# Designing a minibinder against glycerol-3-phosphate cytidylyltransferase

The site on glycerol-3-phosphate cytidylyltransferase poses a problem of mixed chemistry, with greasy side chains lying among charges and polar backbone groups. A binder has to cover the former without stranding the latter, which are costly to take out of water unless they gain a partner.

Target sequence: MKKSLVITSGHFDPLHVGHIEYLRQAKELATDLLVIVNSDKSTFLKKGYIFMPCIERKEIISSLKYVDKVVTSIDSDSTVIKTVKQVYAKFKHEYERIYFANGGDRCGDVAEKEICDKLGIILVYGLGAKIQSSSSLVKNAIMVV

Starting design, a helical minibinder of 64 residues: MSKKERKYLLKQYKYSYKKLKKYYKLAKKTKGKNKEYIKQIFKYTKILVSLNNKLPDVGFEDFD

Folding the sequences together gives this model.
Amino acid sequence: MKKSLVITSGHFDPLHVGHIEYLRQAKELATDLLVIVNSDKSTFLKKGYIFMPCIERKEIISSLKYVDKVVTSIDSDSTVIKTVKQVYAKFKHEYERIYFANGGDRCGDVAEKEICDKLGIILVYGLGAKIQSSSSLVKNAIMVV
Amino acid sequence: MSKKERKYLLKQYKYSYKKLKKYYKLAKKTKGKNKEYIKQIFKYTKILVSLNNKLPDVGFEDFD
């Protein structure tokens, strides 16, 4: 059986049912799901406050049945570019195919596109965008092969 | 899983999510400075994840 990895990221502060569905959809793309949890610094820069420290957010995310691996972002900005590079370097020999999956807030225009293209990581878009309707999920699940 | 057991767990899931949304709103109003609200968010998030792991997929229609 060929092994594949899907990488996704988020703040998850706080976790809500949309995040859970997003992670479930991400797991369906690959053998293993790795979640990048954004740092407290990055979350604070985005929102101006933190509900839950990164260590607690990681604990919660790692306990979801869909999630195989969790790492904290090493990026200090709003991207996960450095973290994607680090994950790739660590796991590239373990997986035959690596995806980077994105939610609806970054449709088609993600900062990580250049590094993913360089490394041969396949970008996937549209996860979680239509979580309020099961029929919309089917219609909006787009895989570029 | 029995239909009765699933109905019970789903009711608890919806309750936990309702409480999570309540404390999220309270914590937002206090900009994360009220540590009791943060503790409640952590508590109900852990309960929600535990219930999610026990249930078959919880559909979007289960909440509206």

Every structure here comes from a model, and every effect on binding is a prediction from evaluating those structures, with nothing measured. Each step alters the running best, initially the starting design, and is compared with it. All changes are to the binder.

## Around binder Val49 and Asn53

Step 1 is Val49→Trp, on helix 2. The starting design has no dependable placement on the target, so no contacts can be assigned to the valine or any other residue. Predicted binding is weaker. The much larger side chain leaves the placement uncertain.

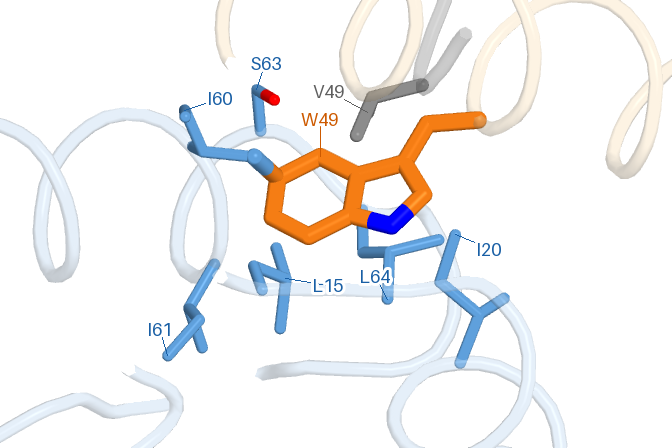
Val49→Trp near target Leu15, Ile20, Ile60 and Leu64, with the old side chain in gray, the new one in orange and target residues in blue. These views use one predicted model apiece and draw its polar contacts as dashes; the description keeps to bonds found in a majority of the models.

In step 2, Asn53→Trp replaces a small amide one turn further along, whose partners are likewise unknown. The variant ranks worse. Tryptophan offers ample surface to bury, but no reliable binding mode emerges.

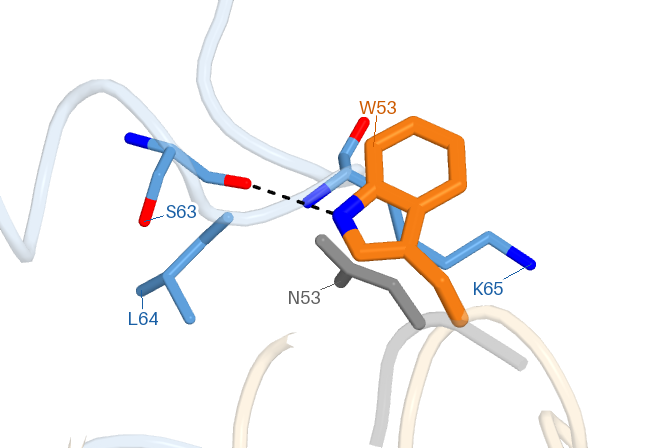
Asn53→Trp beside target Ser63, Leu64 and Lys65.

Step 3 returns to the valine with Val49→Phe, and the predicted effect is negative. The binder is still unplaced, so a clash cannot be distinguished from other causes.

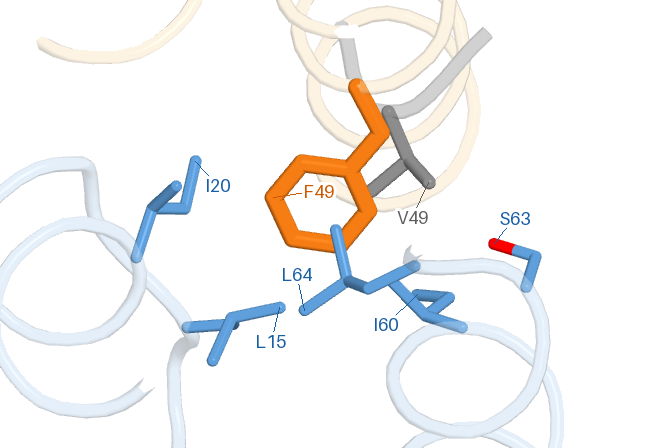
Val49→Phe with target Leu15, Ile20, Ile60, Ser63 and Leu64.

## Across binder helices 1 and 2

Step 4 combines Tyr17→Trp on helix 1 with Phe42→Lys/Val49→Ser/Asn52→Tyr on helix 2, all at positions without established contacts. This is a poorer predicted binder. Its position remains unresolved, and the loss cannot be traced to any single change.

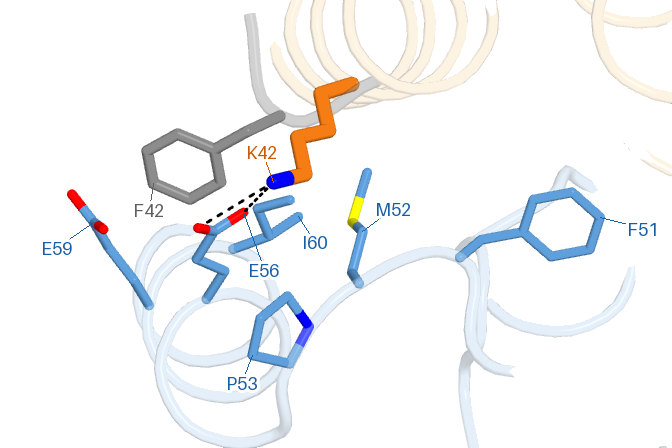
Phe42→Lys near target Phe51, Met52, Glu56 and Ile60.

Step 5 makes Leu20→Glu/Ala27→Gly/Ile41→Arg/Val49→Ile, again with no known partners to lose. It is predicted to bind more weakly and finds no clear orientation. Charging two hydrophobic positions could disturb the fold or the interface, though that is conjecture.

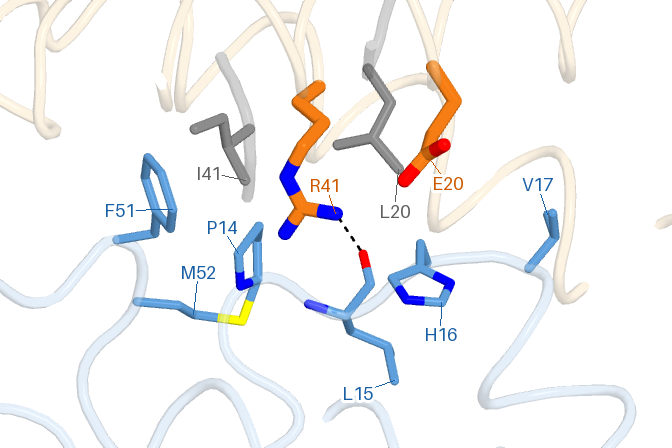
Ile41→Arg and Leu20→Glu with target Pro14, Leu15, His16 and Phe51.

Asn53→Gln, step 6, lengthens the unplaced asparagine by a methylene while keeping its amide. The design ranks worse, and the extra reach yields no trustworthy contacts.

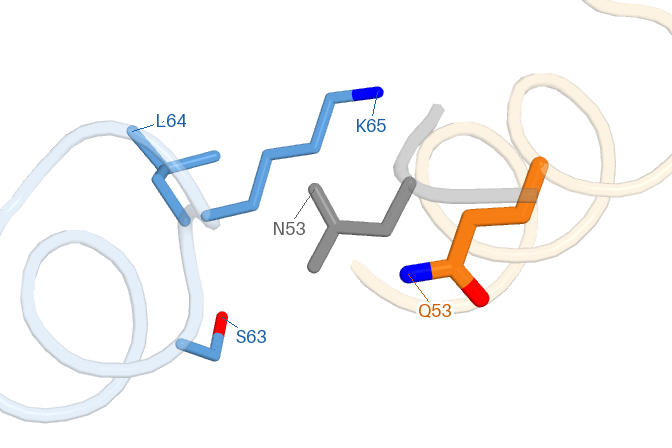
Asn53→Gln next to target Ser63, Leu64 and Lys65.

Step 7 puts a flexible cation in place of a helix 1 aromatic with no assigned partner, Tyr24→Arg. Predicted binding is weaker, and the model is too uncertain of the complex to say why.

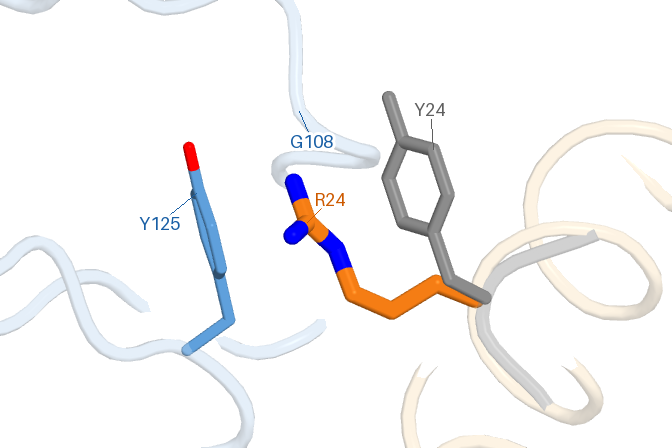
Tyr24→Arg with target Gly108 and Tyr125, the old binder overlaid on the new pose.

In step 8, Val49→Ala trims the valine to a methyl group. The predicted effect is negative, and the binder still fails to settle. Both larger and smaller residues have now lost to valine, although none has been judged within a defined interface.

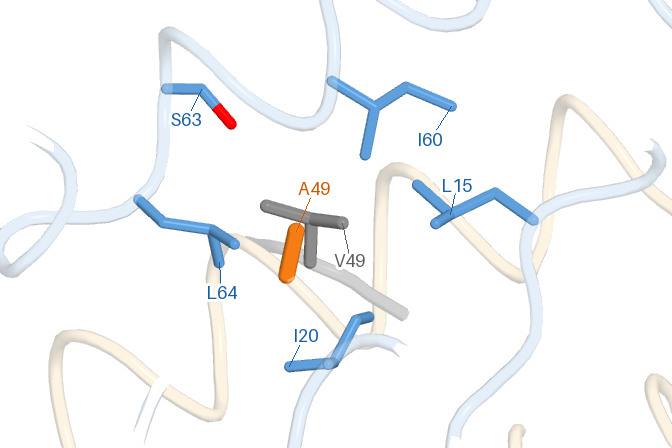
Val49→Ala amid target Leu15, Ile20, Ile60, Ser63 and Leu64.

Step 9 pairs Tyr13→Ile/Tyr24→Lys on helix 1 with Thr45→Asp/Lys46→Glu on helix 2, none of which has a known contact. The result is a poorer predicted binder. Helix 2 becomes more acidic, but without a credible complex the charge cannot be blamed.

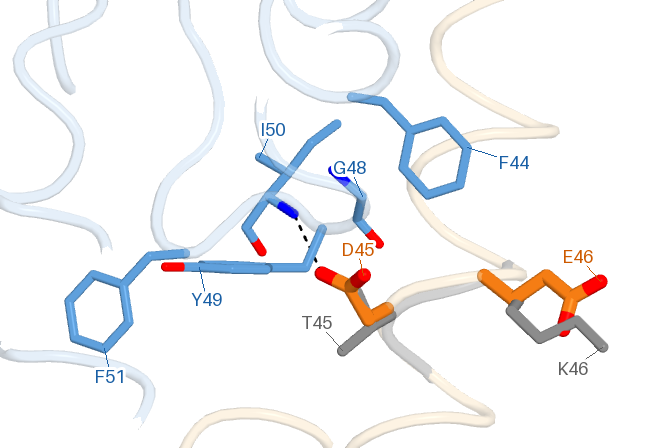
Thr45→Asp and Lys46→Glu near target Tyr49, Ile50 and Phe51, the old binder overlaid on the new pose.

## Along binder helix 2

Step 10, Asn53→Ser, exchanges the same unplaced amide for a short hydroxyl. It ranks worse, with the binding mode still undefined and no contacts to explain the drop.

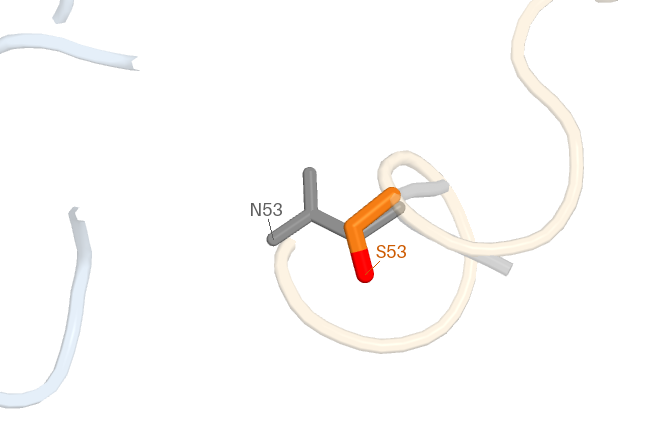
Asn53→Ser with the old binder overlaid on the new pose and no target residue close enough to draw.

Step 11 makes Phe42→Arg, replacing an aromatic ring that has no identifiable partner. Predicted binding is far stronger, and this becomes the running best. The binder now has a well-defined position, in which Arg42 lies against target Met52 and Glu56 and forms a salt bridge with the glutamate.

Arginine probably suits this spot because its aliphatic stem can cover the methionine while its guanidinium pairs with the acid, which phenylalanine cannot do. Such a pairing may fix the register of the whole helix. Lysine here did not rescue step 4, but it came with three other changes, so it is not ruled out.

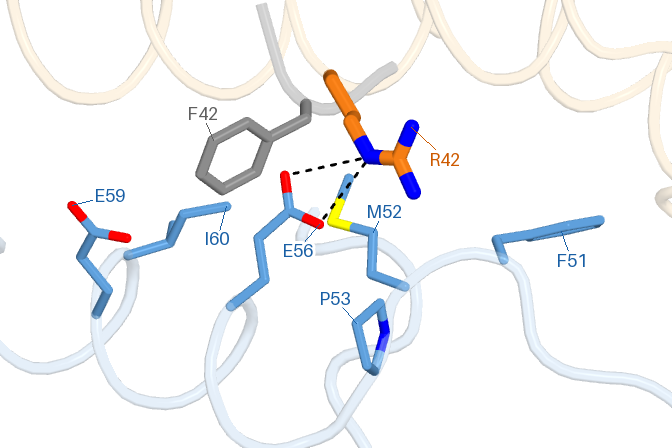
Phe42→Arg with target Phe51, Met52, Glu56 and Ile60.

Step 12 applies Ile38→Ala/Lys46→Arg/Asn52→Leu/Phe63→Ile to the Arg42 design. Binder Ile38 rests on target Phe51, Lys46 grazes target Glu56, and Phe63, on helix 3, meets target Val17. Binder Asn52 hydrogen-bonds to target Tyr66 and, through backbone, to target Lys65. The variant is predicted to bind far more weakly, and the defined placement is lost. Less cover for Phe51 and the removal of a polar partner for Tyr66 are plausible causes, but neither is tested alone.

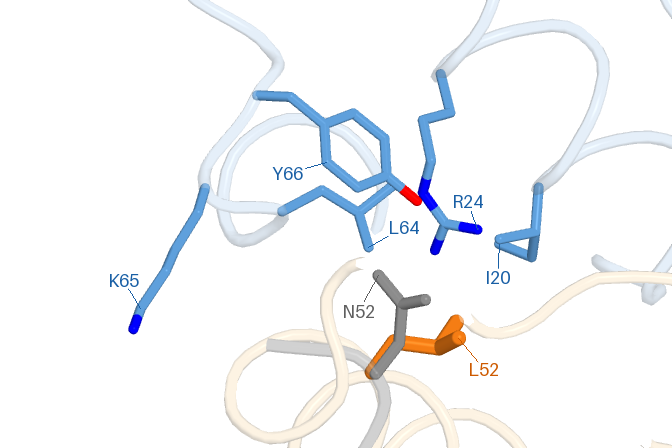
Asn52→Leu with target Ile20, Leu64, Lys65 and Tyr66.

Step 13 is Asn53→Glu. In the running best, the asparagine hydrogen-bonds to the backbone of target Ser63 and Lys65 and fits against target Leu64 and Lys65. The predicted effect is strongly negative, and again the binder can no longer be placed reliably.

A short amide can both donate and accept hydrogen bonds, whereas glutamate is longer and, when charged, only accepts. Tryptophan, glutamine and serine also lost here, albeit before the binder had a defined position. Together they suggest that this stretch of target backbone needs asparagine's reach as well as its chemistry.

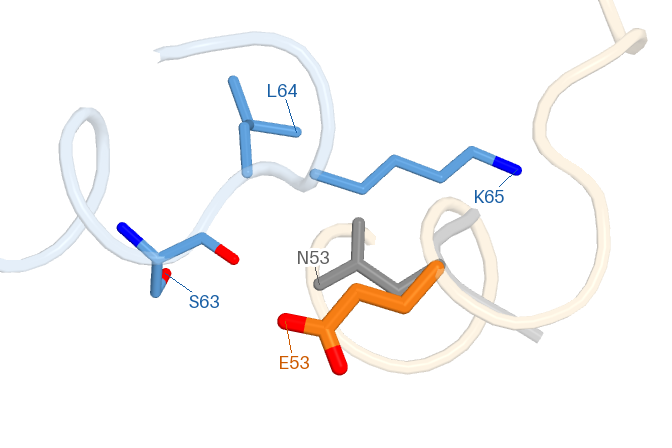
Asn53→Glu with target Ser63, Leu64 and Lys65, the variant overlaid on the earlier design's pose.

## Binder helix 1 and its neighbours

Step 14 makes Leu20→Gln, where the leucine only brushes target Leu15 and His16. The design ranks better, and Gln20 is carried forward with Arg42. The glutamine hydrogen-bonds to the backbone of target Leu15 and sits against His16. Elsewhere, binder Lys46 gains contact with target Ile60, while binder Phe63 leaves target Val17.

The likely gain is a specific polar bond in place of marginal hydrophobic contact. Glutamate at this position, in step 5, is no fair comparison, since it came with other changes and without Arg42.

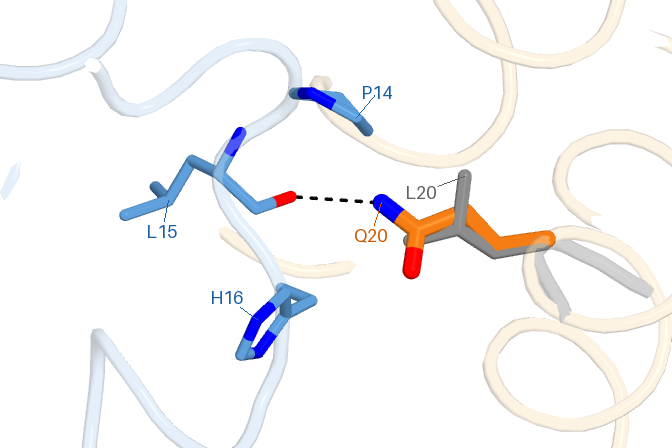
Leu20→Gln beside target Pro14, Leu15 and His16.

Step 15 combines Tyr24→His/Ala27→Gly/Asn52→Ser/Phe60→Glu. Binder Tyr24 lies on target Pro14 and Phe51, and Ala27 also touches Phe51. Binder Asn52 leans on target Tyr66 and keeps its hydrogen bonds to that residue and to Lys65, while Phe60, on helix 3, has no consistent target contact. Predicted binding is stronger, and all four changes join the running best.

The binder shifts on the target. His24 retains the Pro14 and Phe51 contacts, Gly27 only skims Phe51, and Glu60 still has no steady partner. Ser52 preserves a hydrogen bond to Tyr66 and now touches target Ile20, although binder positions 52 and 55 both lose their backbone hydrogen bonds to target Lys65. Smaller side chains may let the helices seat more comfortably, but no single change can take the credit.

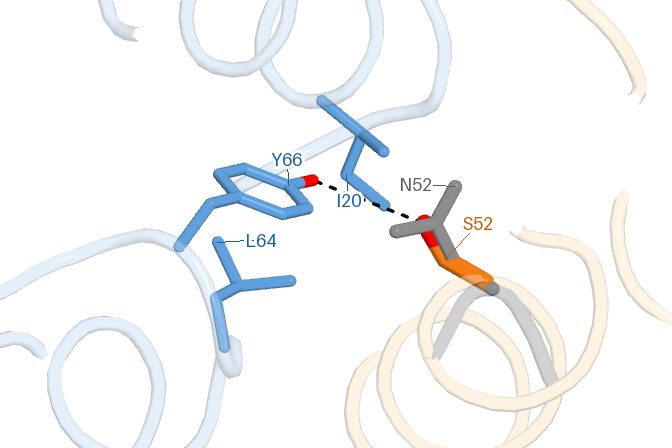
Asn52→Ser with target Ile20, Leu64 and Tyr66, the old binder overlaid on the new pose.

## Binder Ile47 and Phe63

In step 16, Ile47→Lys alters a helix 2 residue that makes no persistent contact with the target. Predicted binding is essentially unchanged, and the running best keeps isoleucine. The lysine finds no partner either, which probably explains why the added charge matters so little.

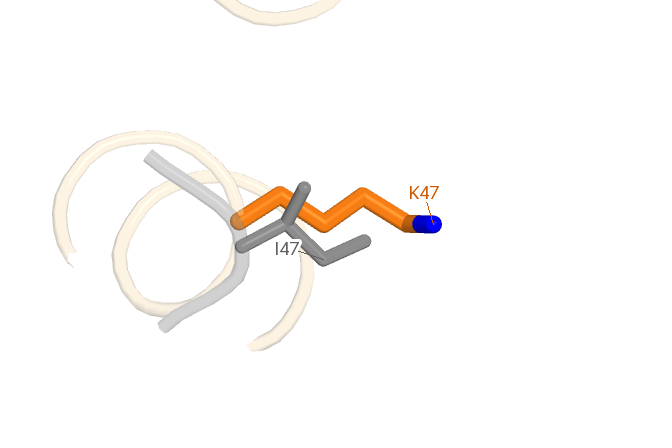
Ile47→Lys, with no target residue close enough to draw.

Step 17, Phe63→Tyr, adds a hydroxyl to a helix 3 ring that is by now clear of the target. The variant ranks about the same and is not kept. Tyr63 does reach target Val17, but binder Tyr13, Tyr17 and Leu48 already cover that residue, so further contact may add little.

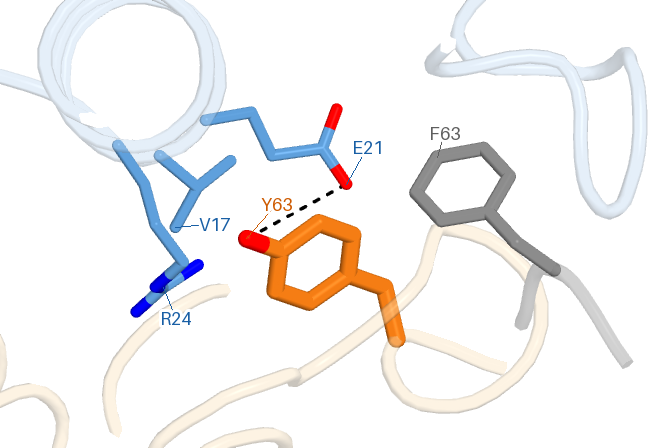
Phe63→Tyr near target Val17, Glu21 and Arg24, the old binder overlaid on the new pose.

## What the target wants

The best design overall is the one from step 15, carrying Leu20→Gln/Tyr24→His/Ala27→Gly/Phe42→Arg/Asn52→Ser/Phe60→Glu. It ranks far better than the start, and its interface is predicted with confidence.

Final sequence: MSKKERKYLLKQYKYSYKKQKKYHKLGKKTKGKNKEYIKQIRKYTKILVSLSNKLPDVGEEDFD

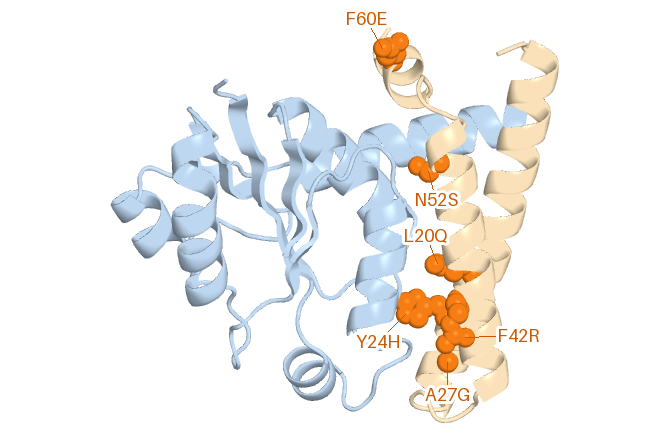
The whole final complex, with the target in pale blue, the binder in pale orange and side chains that differ from the start as orange spheres.

The predictions favor hydrophobic packing held in register by well-placed polar groups. Single changes give the clearest evidence for binder Arg42 against target Met52 and Glu56, Asn53 against the backbone of target Ser63 and Lys65, and Gln20 against the backbone of target Leu15. At binder position 52, a small polar residue that can hydrogen-bond to target Tyr66 looks suitable, though it was only varied in combinations.

Between these anchors, the model shows largely nonpolar contact. Binder His24, Lys28, Ile38 and Ile41 surround target Phe51, with His24 and Ile41 also on Pro14, and binder Lys31 lies against target Tyr49. Binder Thr45 covers target Leu15 and, together with Lys46, target Ile60. Binder Tyr13, Tyr17 and Leu48 cover target Val17, and binder Val49 fits against target Ser63 and Leu64. Most of these roles are read from the structure without a test of their own.

The predictions argue against replacing Asn53, especially with glutamate, and against stripping the Phe51 packing and the Tyr66 hydrogen bond together. They give no support to resizing Val49, although that was tried only before the binder had a defined position. The single changes at binder positions 47 and 63 bring no predicted gain, so the modelled advantage lies mainly in matching the target's Glu56 and exposed loop backbone while keeping its hydrophobic residues covered.